# A nanobody against a Lachnospiraceae RHS repeat protein

The target was an RHS repeat protein from Lachnospiraceae, possibly a single domain of it. The site was a tyrosine-rich stretch of strands and their connecting loops.

Target sequence: MSYIYDENGWLQEIKGELHSKGQTTEKVLRSYTYDTFGRLVKTVTTDYKKNDQTKTITYTYDNVGNRLKEDDGTTTTSYTYNGLDQLKTSTKKKELR

Starting nanobody: QVQLVESGGGLVQPGGSLRLSCAASGFTISEYVLYWVRQAPGKGPEWLSHMSPDGSDIKYTDSVKGRFTISRDNAKNTLYLQMNSLKPDDTAVYYCVALDLGERPGMYWGQGTQVTVSS

All structures and binding outcomes here were predicted, with no experimental measurement behind them. Numbering runs sequentially along each chain, without an antibody scheme. A script chose the edits, always in the binder, and each round was compared with the parent sequence, the best design up to then.

## The CDR3 loop and the Trp10 patch

Round 1 made p.Gly106Met in CDR3, where glycine only grazed target Leu40, Tyr59 and Arg67. By the model, binding was about as likely as before, and the parent sequence stayed. Methionine packed on target Arg67, but binder Tyr108 left that residue and other contacts lapsed, perhaps cancelling the gain.

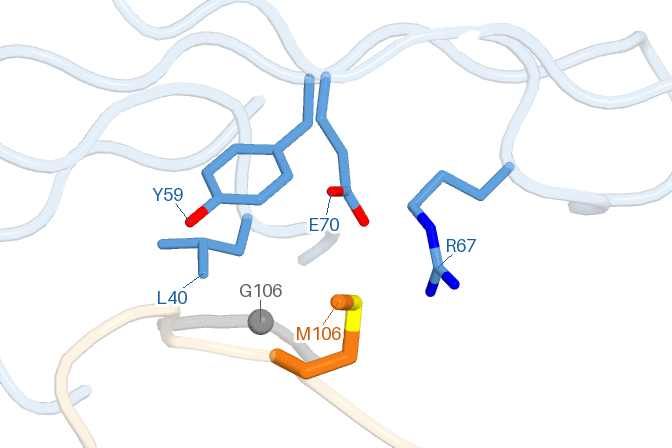
The p.Gly106Met edit, old side chain gray and new orange, with target Leu40, Tyr59, Arg67 and Glu70 in blue. Each close-up shows one of several predicted models, with close polar atoms joined by dashes; some don't hold up in repeat predictions, and the text doesn't count them.

Round 2 combined p.Tyr35Met+p.His50Val. In CDR1, Tyr35 had packed on target Trp10 and hydrogen-bonded to the Leu11 backbone; in CDR2, His50 had packed on target Tyr5 and bonded to the Gly9 backbone. The model rated the pair less likely to bind. Val50 still met target Tyr5, but Met35 made no lasting contact, and the loss of both hydrogen bonds was a plausible cost.

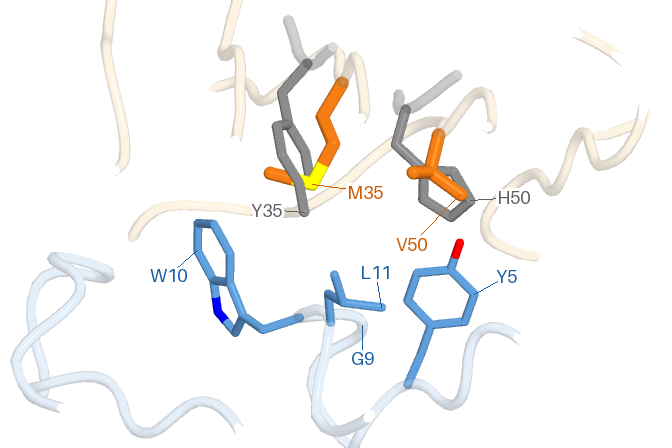
The p.Tyr35Met+p.His50Val edits with target Tyr5, Gly9, Trp10 and Leu11.

In round 3, p.Leu101Tyr replaced a CDR3 leucine that lay against target Tyr3 and Ile14, its backbone bonded to Arg30. Predicted binding became far less likely. The model could not place the nanobody reliably, so crowding by the larger ring remained a guess.

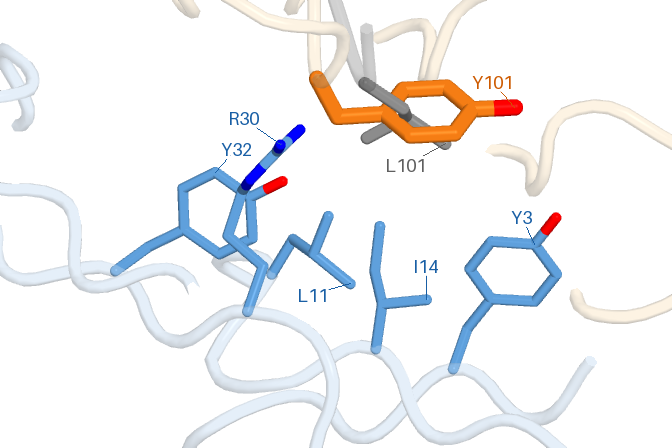
The p.Leu101Tyr edit with target Tyr3, Ile14 and Arg30.

Round 4 tried p.Tyr35His+p.Gly102Asp, changing the tyrosine on target Trp10 and a CDR3 glycine whose backbone bonded to target Arg30. This variant was less likely to bind, by the model. His35 kept the packing but lost the bond to target Leu11, while Asp102 hardly reached Arg30 despite its opposite charge. Either loss could have mattered.

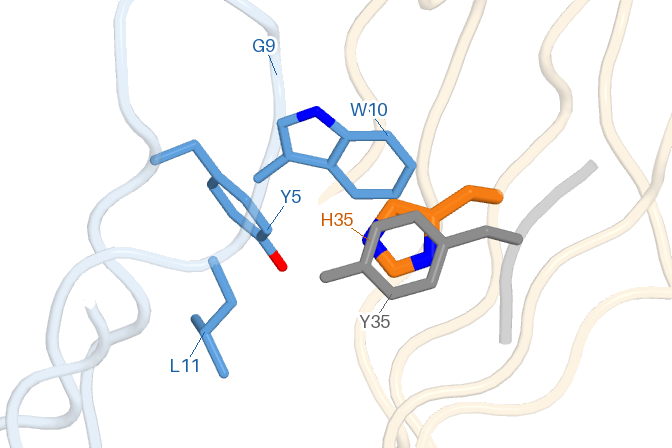
The p.Tyr35His edit with target Gly9, Trp10 and Leu11.

## The Tyr3–Tyr5 strand and the central sheet

Round 5 paired p.Val33Ile+p.Gly106Met. Val33 in CDR1 had only brushed target Tyr5 and Leu11, as Gly106 had brushed Leu40, Tyr59 and Arg67. The model judged binding more likely, and this became the parent sequence. Ile33 packed on target Tyr3 and Tyr5, and Met106 on Arg67 and Glu70. Since Met106 alone had made no difference, the gain probably came from isoleucine's extra reach, alone or together with the methionine.

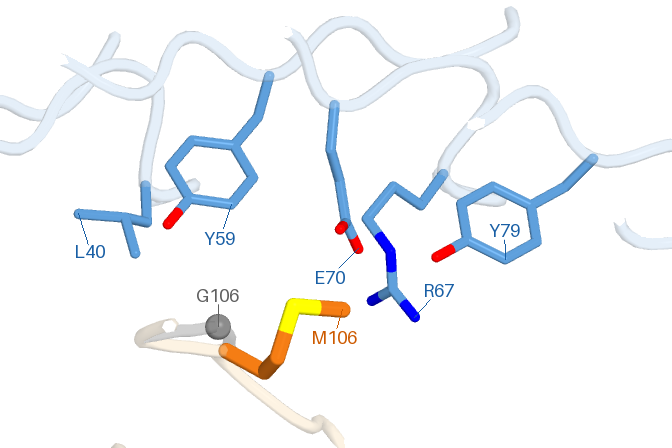
The p.Gly106Met edit with target Tyr59, Arg67 and Glu70.

Round 6 introduced p.Pro53Arg+p.Pro105Gln. Pro53 in CDR2 had rested on target Tyr3; Pro105 in CDR3 had sat on target Arg30, Tyr32 and Thr43, its backbone bonded to Tyr59. The variant was predicted to be far less likely to bind. No dependable complex emerged, and the two edits could not be separated.

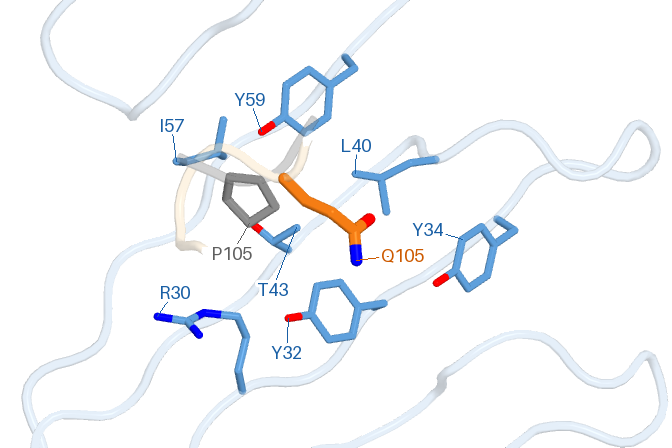
The p.Pro105Gln edit with target Arg30, Tyr32, Thr43 and Tyr59.

Round 7 changed that same CDR3 proline alone, with p.Pro105Glu. By the model, binding was far less likely. The pose was again uncertain. Proline restricts backbone movement, so it may have held the loop in shape against the target's sheet.

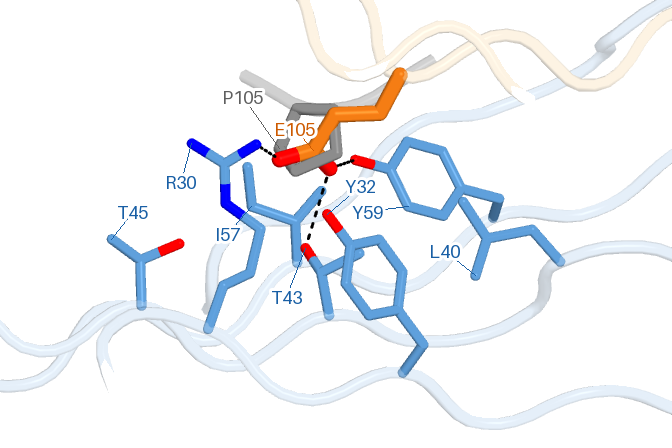
The p.Pro105Glu edit with target Arg30, Tyr32, Thr43 and Tyr59.

## CDR1, CDR2 and the base of CDR3

In round 8, p.Tyr35Arg replaced the ring that met target Trp10 and bonded to the Leu11 backbone. The model found this far less likely to bind and gave no trustworthy placement. A flexible, charged chain presumably suited this largely nonpolar patch poorly.

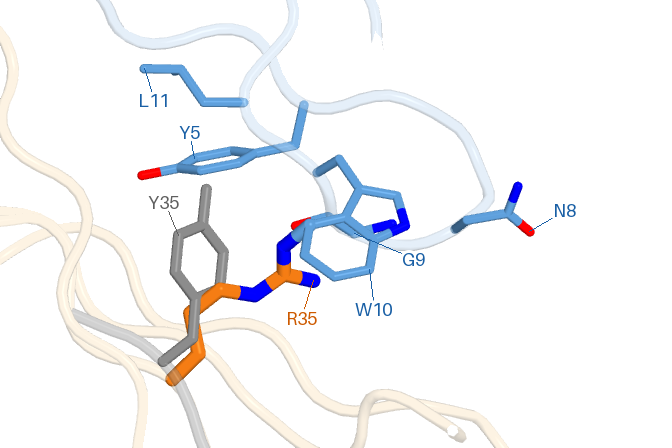
The p.Tyr35Arg edit with target Gly9, Trp10 and Leu11.

Round 9 made p.Ser52Glu+p.Leu99Ser. Ser52 in CDR2 had touched target Tyr3, and Leu99 in CDR3 had packed on target Leu11 and Tyr32. Binding came out less likely in the model. Glu52 kept that touch and added a hydrogen bond to target Tyr5, but Ser99 lost hold of the target. The lost hydrophobic packing may have outweighed the new bond.

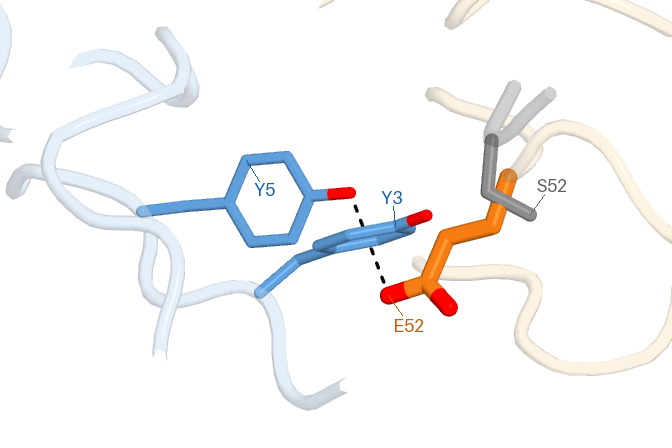
The p.Ser52Glu edit with target Tyr3 and Tyr5.

Round 10 tested p.Ile33Tyr+p.Pro53Leu, where both old residues packed on target Tyr3 and the isoleucine also on Tyr5. The pair was less likely to bind, by the model. Tyr33 kept both partners and hydrogen-bonded to target Tyr5, yet Leu53 scarcely met Tyr3 and binder Leu101 came away from it. Poorer coverage of that ring was a possible cause.

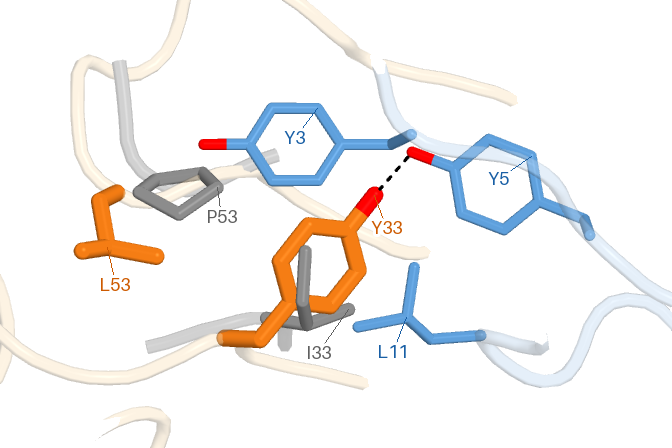
The p.Ile33Tyr+p.Pro53Leu edits with target Tyr3, Tyr5 and Leu11.

Round 11 brought p.Tyr35Leu+p.Gly102Phe, altering the residues bonded to target Leu11 and Arg30, respectively. Modelled binding was less likely. Phe102 preserved its backbone bond, whereas Leu35 had no stable partner. Every replacement of Tyr35 had accompanied a decline, suggesting that both its ring and its hydroxyl mattered, though only arginine was tested alone.

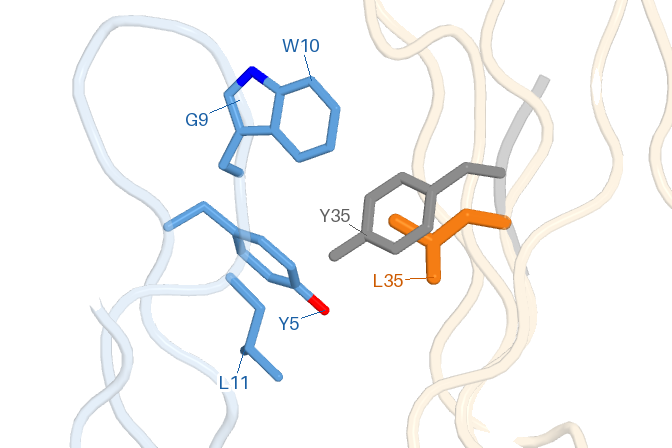
The p.Tyr35Leu edit with target Gly9, Trp10 and Leu11.

In round 12, p.Pro53Val+p.Leu99Ile replaced the proline on target Tyr3 and the leucine on target Leu11 and Tyr32. The model considered the result less likely to bind. Val53 only skimmed target Tyr3, and Ile99 exchanged the leucine's partners for target Tyr34. Shape therefore seemed to matter as well as hydrophobicity.

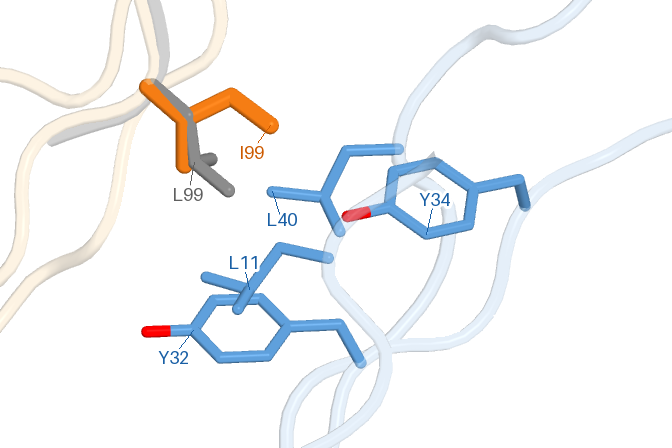
The p.Leu99Ile edit with target Leu11, Tyr32 and Tyr34.

## The Gly38–Leu40 loop and the charged edge

Round 13 made p.Met107Gln in CDR3, where methionine had packed on target Trp10, Tyr34, Arg39 and Leu40. It was more likely to bind, by the model, and was carried forward. Glutamine still packed on target Arg39 and Leu40, hydrogen-bonded to the backbones of Gly38 and Leu40, and bonded through its own backbone to Arg67. Its amide probably satisfied loop backbone groups that methionine could not.

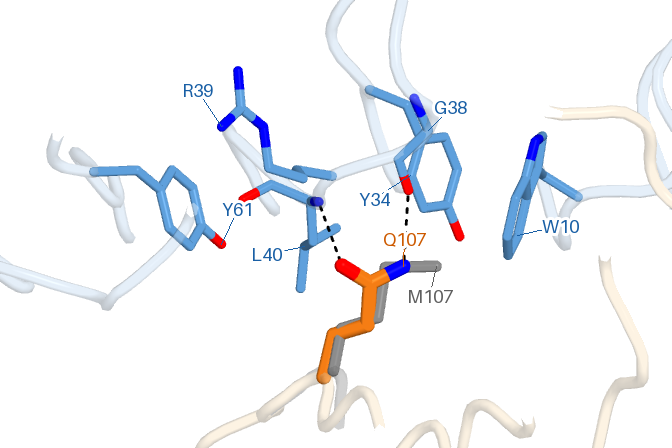
The p.Met107Gln edit with target Trp10, Gly38, Arg39 and Leu40.

Round 14 applied p.Glu103Ser+p.Arg104Tyr in CDR3. Glu103 had made glancing contact with target Arg30 and Ile57; Arg104 had formed salt bridges with target Glu70 and Asp72, close to the like-charged Lys55. Predicted binding became more likely, and both edits were kept. Ser103 stayed peripheral, while Tyr104 packed on target Ile57, Glu70 and Asp72. Broad packing without repulsion may have been worth more than the salt bridges, although neither edit was isolated.

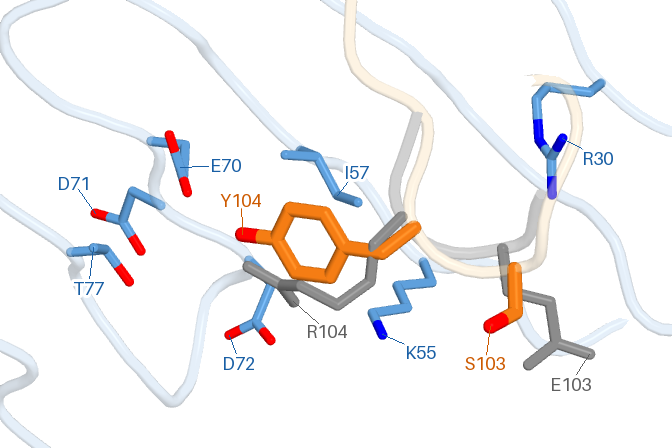
The p.Glu103Ser+p.Arg104Tyr edits with target Arg30, Lys55, Ile57, Glu70 and Asp72.

## CDR2 and the middle of the site

Round 15 joined p.Tyr32Ala+p.Pro53Asp. The binder's Tyr32, in CDR1, had no persistent target contact, and Pro53 lay on target Tyr3. The model rated this more likely to bind, making it the parent sequence. Ala32 remained out of contact, while Asp53 both packed on and hydrogen-bonded to target Tyr3. That bond, which leucine and valine could not offer, was a plausible reason, but an indirect effect of Ala32 was not excluded.

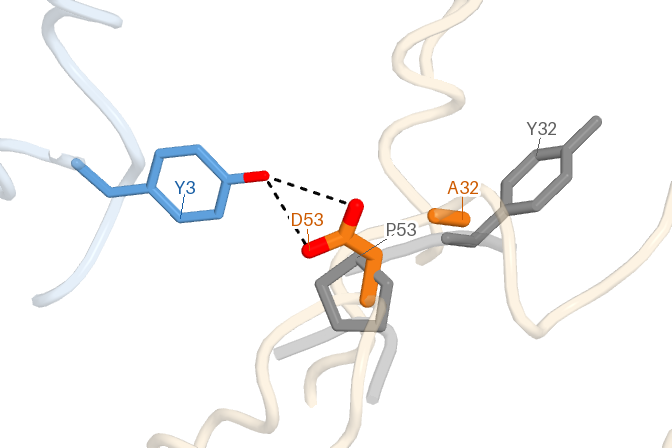
The p.Tyr32Ala+p.Pro53Asp edits with target Tyr3.

Round 16 tried p.His50Leu, replacing the histidine that packed on target Tyr5 and bonded to the Gly9 backbone. Binding was about equally likely by the model, so histidine stayed. Leucine packed on both target residues, and binder Tyr35 took up a bond to the Gly9 backbone, perhaps compensating. This tolerance hinted that Met35 had been the larger problem in round 2.

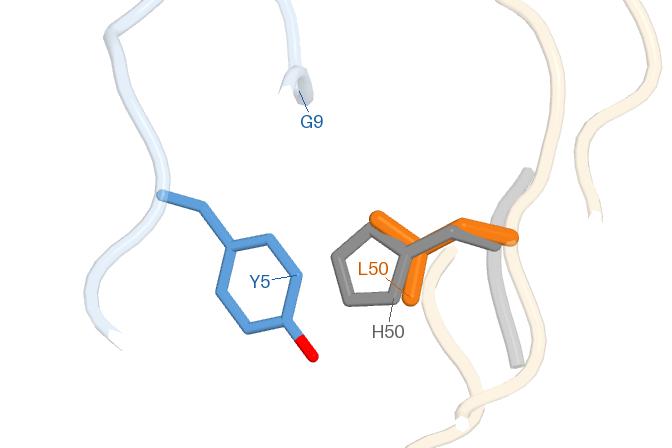
The p.His50Leu edit with target Tyr5 and Gly9.

Round 17 combined p.Pro105Ser+p.Gln107Tyr. The proline had packed on target Arg30, Thr43 and Ile57 and bonded to Tyr59; the glutamine had bonded to the target's Gly38 and Leu40 backbones. By the model, the pair was far less likely to bind. Its position could not be resolved with confidence, as with every Pro105 replacement, though a bulky Tyr107 may also have contributed.

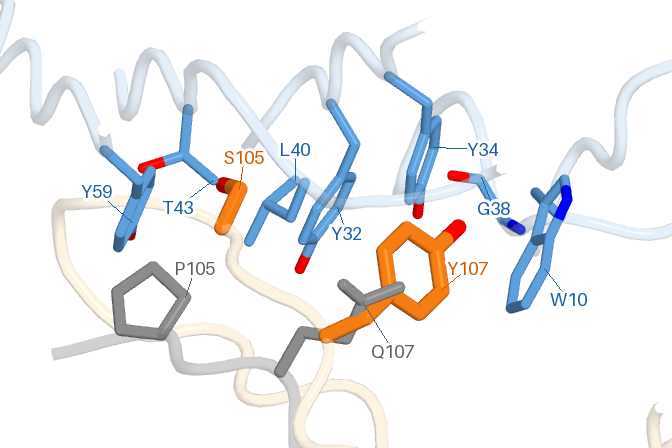
The p.Pro105Ser+p.Gln107Tyr variant laid onto the earlier design's pose, with target Gly38, Leu40, Thr43 and Tyr59.

## The resulting design

The best design came from round 15 and carried p.Tyr32Ala+p.Val33Ile+p.Pro53Asp+p.Glu103Ser+p.Arg104Tyr+p.Gly106Met+p.Met107Gln. The model was confident in its interface and rated it far more likely to bind than the starting nanobody.

Final nanobody: QVQLVESGGGLVQPGGSLRLSCAASGFTISEAILYWVRQAPGKGPEWLSHMSDDGSDIKYTDSVKGRFTISRDNAKNTLYLQMNSLKPDDTAVYYCVALDLGSYPMQYWGQGTQVTVSS

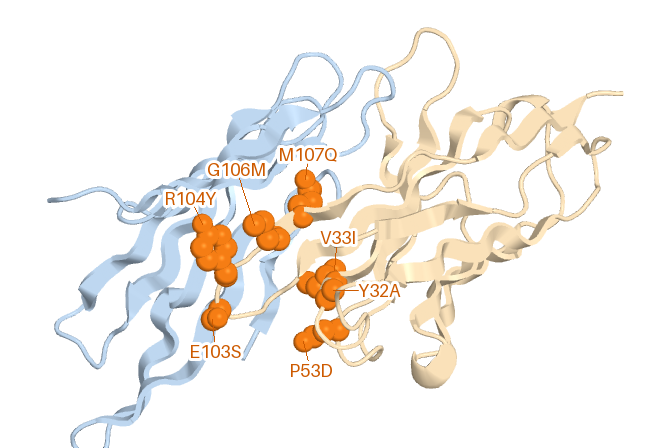
The whole final complex, target pale blue and binder pale orange, with side chains that differ from the start as orange spheres.

## What the predictions favored

The predictions favored keeping binder Tyr35 on target Trp10, surrounded by framework Val37 and Trp109. In CDR3 they favored leucines at 99 and 101 against target Leu11, Tyr32 and Tyr3, and a rigid Pro105 on the central sheet. Binder position 107 did best with an amide that could bond to the target's Gly38–Leu40 backbone.

With less certainty, because the edits came in pairs, they favored binder Ile33 and Asp53 on the target's Tyr3–Tyr5 strand, and an uncharged aromatic at 104 beside target Ile57. Binder position 50 accepted histidine or leucine, and Met106 was neutral alone.

The changes to avoid, by these predictions, were replacing Pro105, putting arginine at 35 or tyrosine at 101, and giving up the packing of Tyr35 or Leu99, even where a new hydrogen bond appeared elsewhere.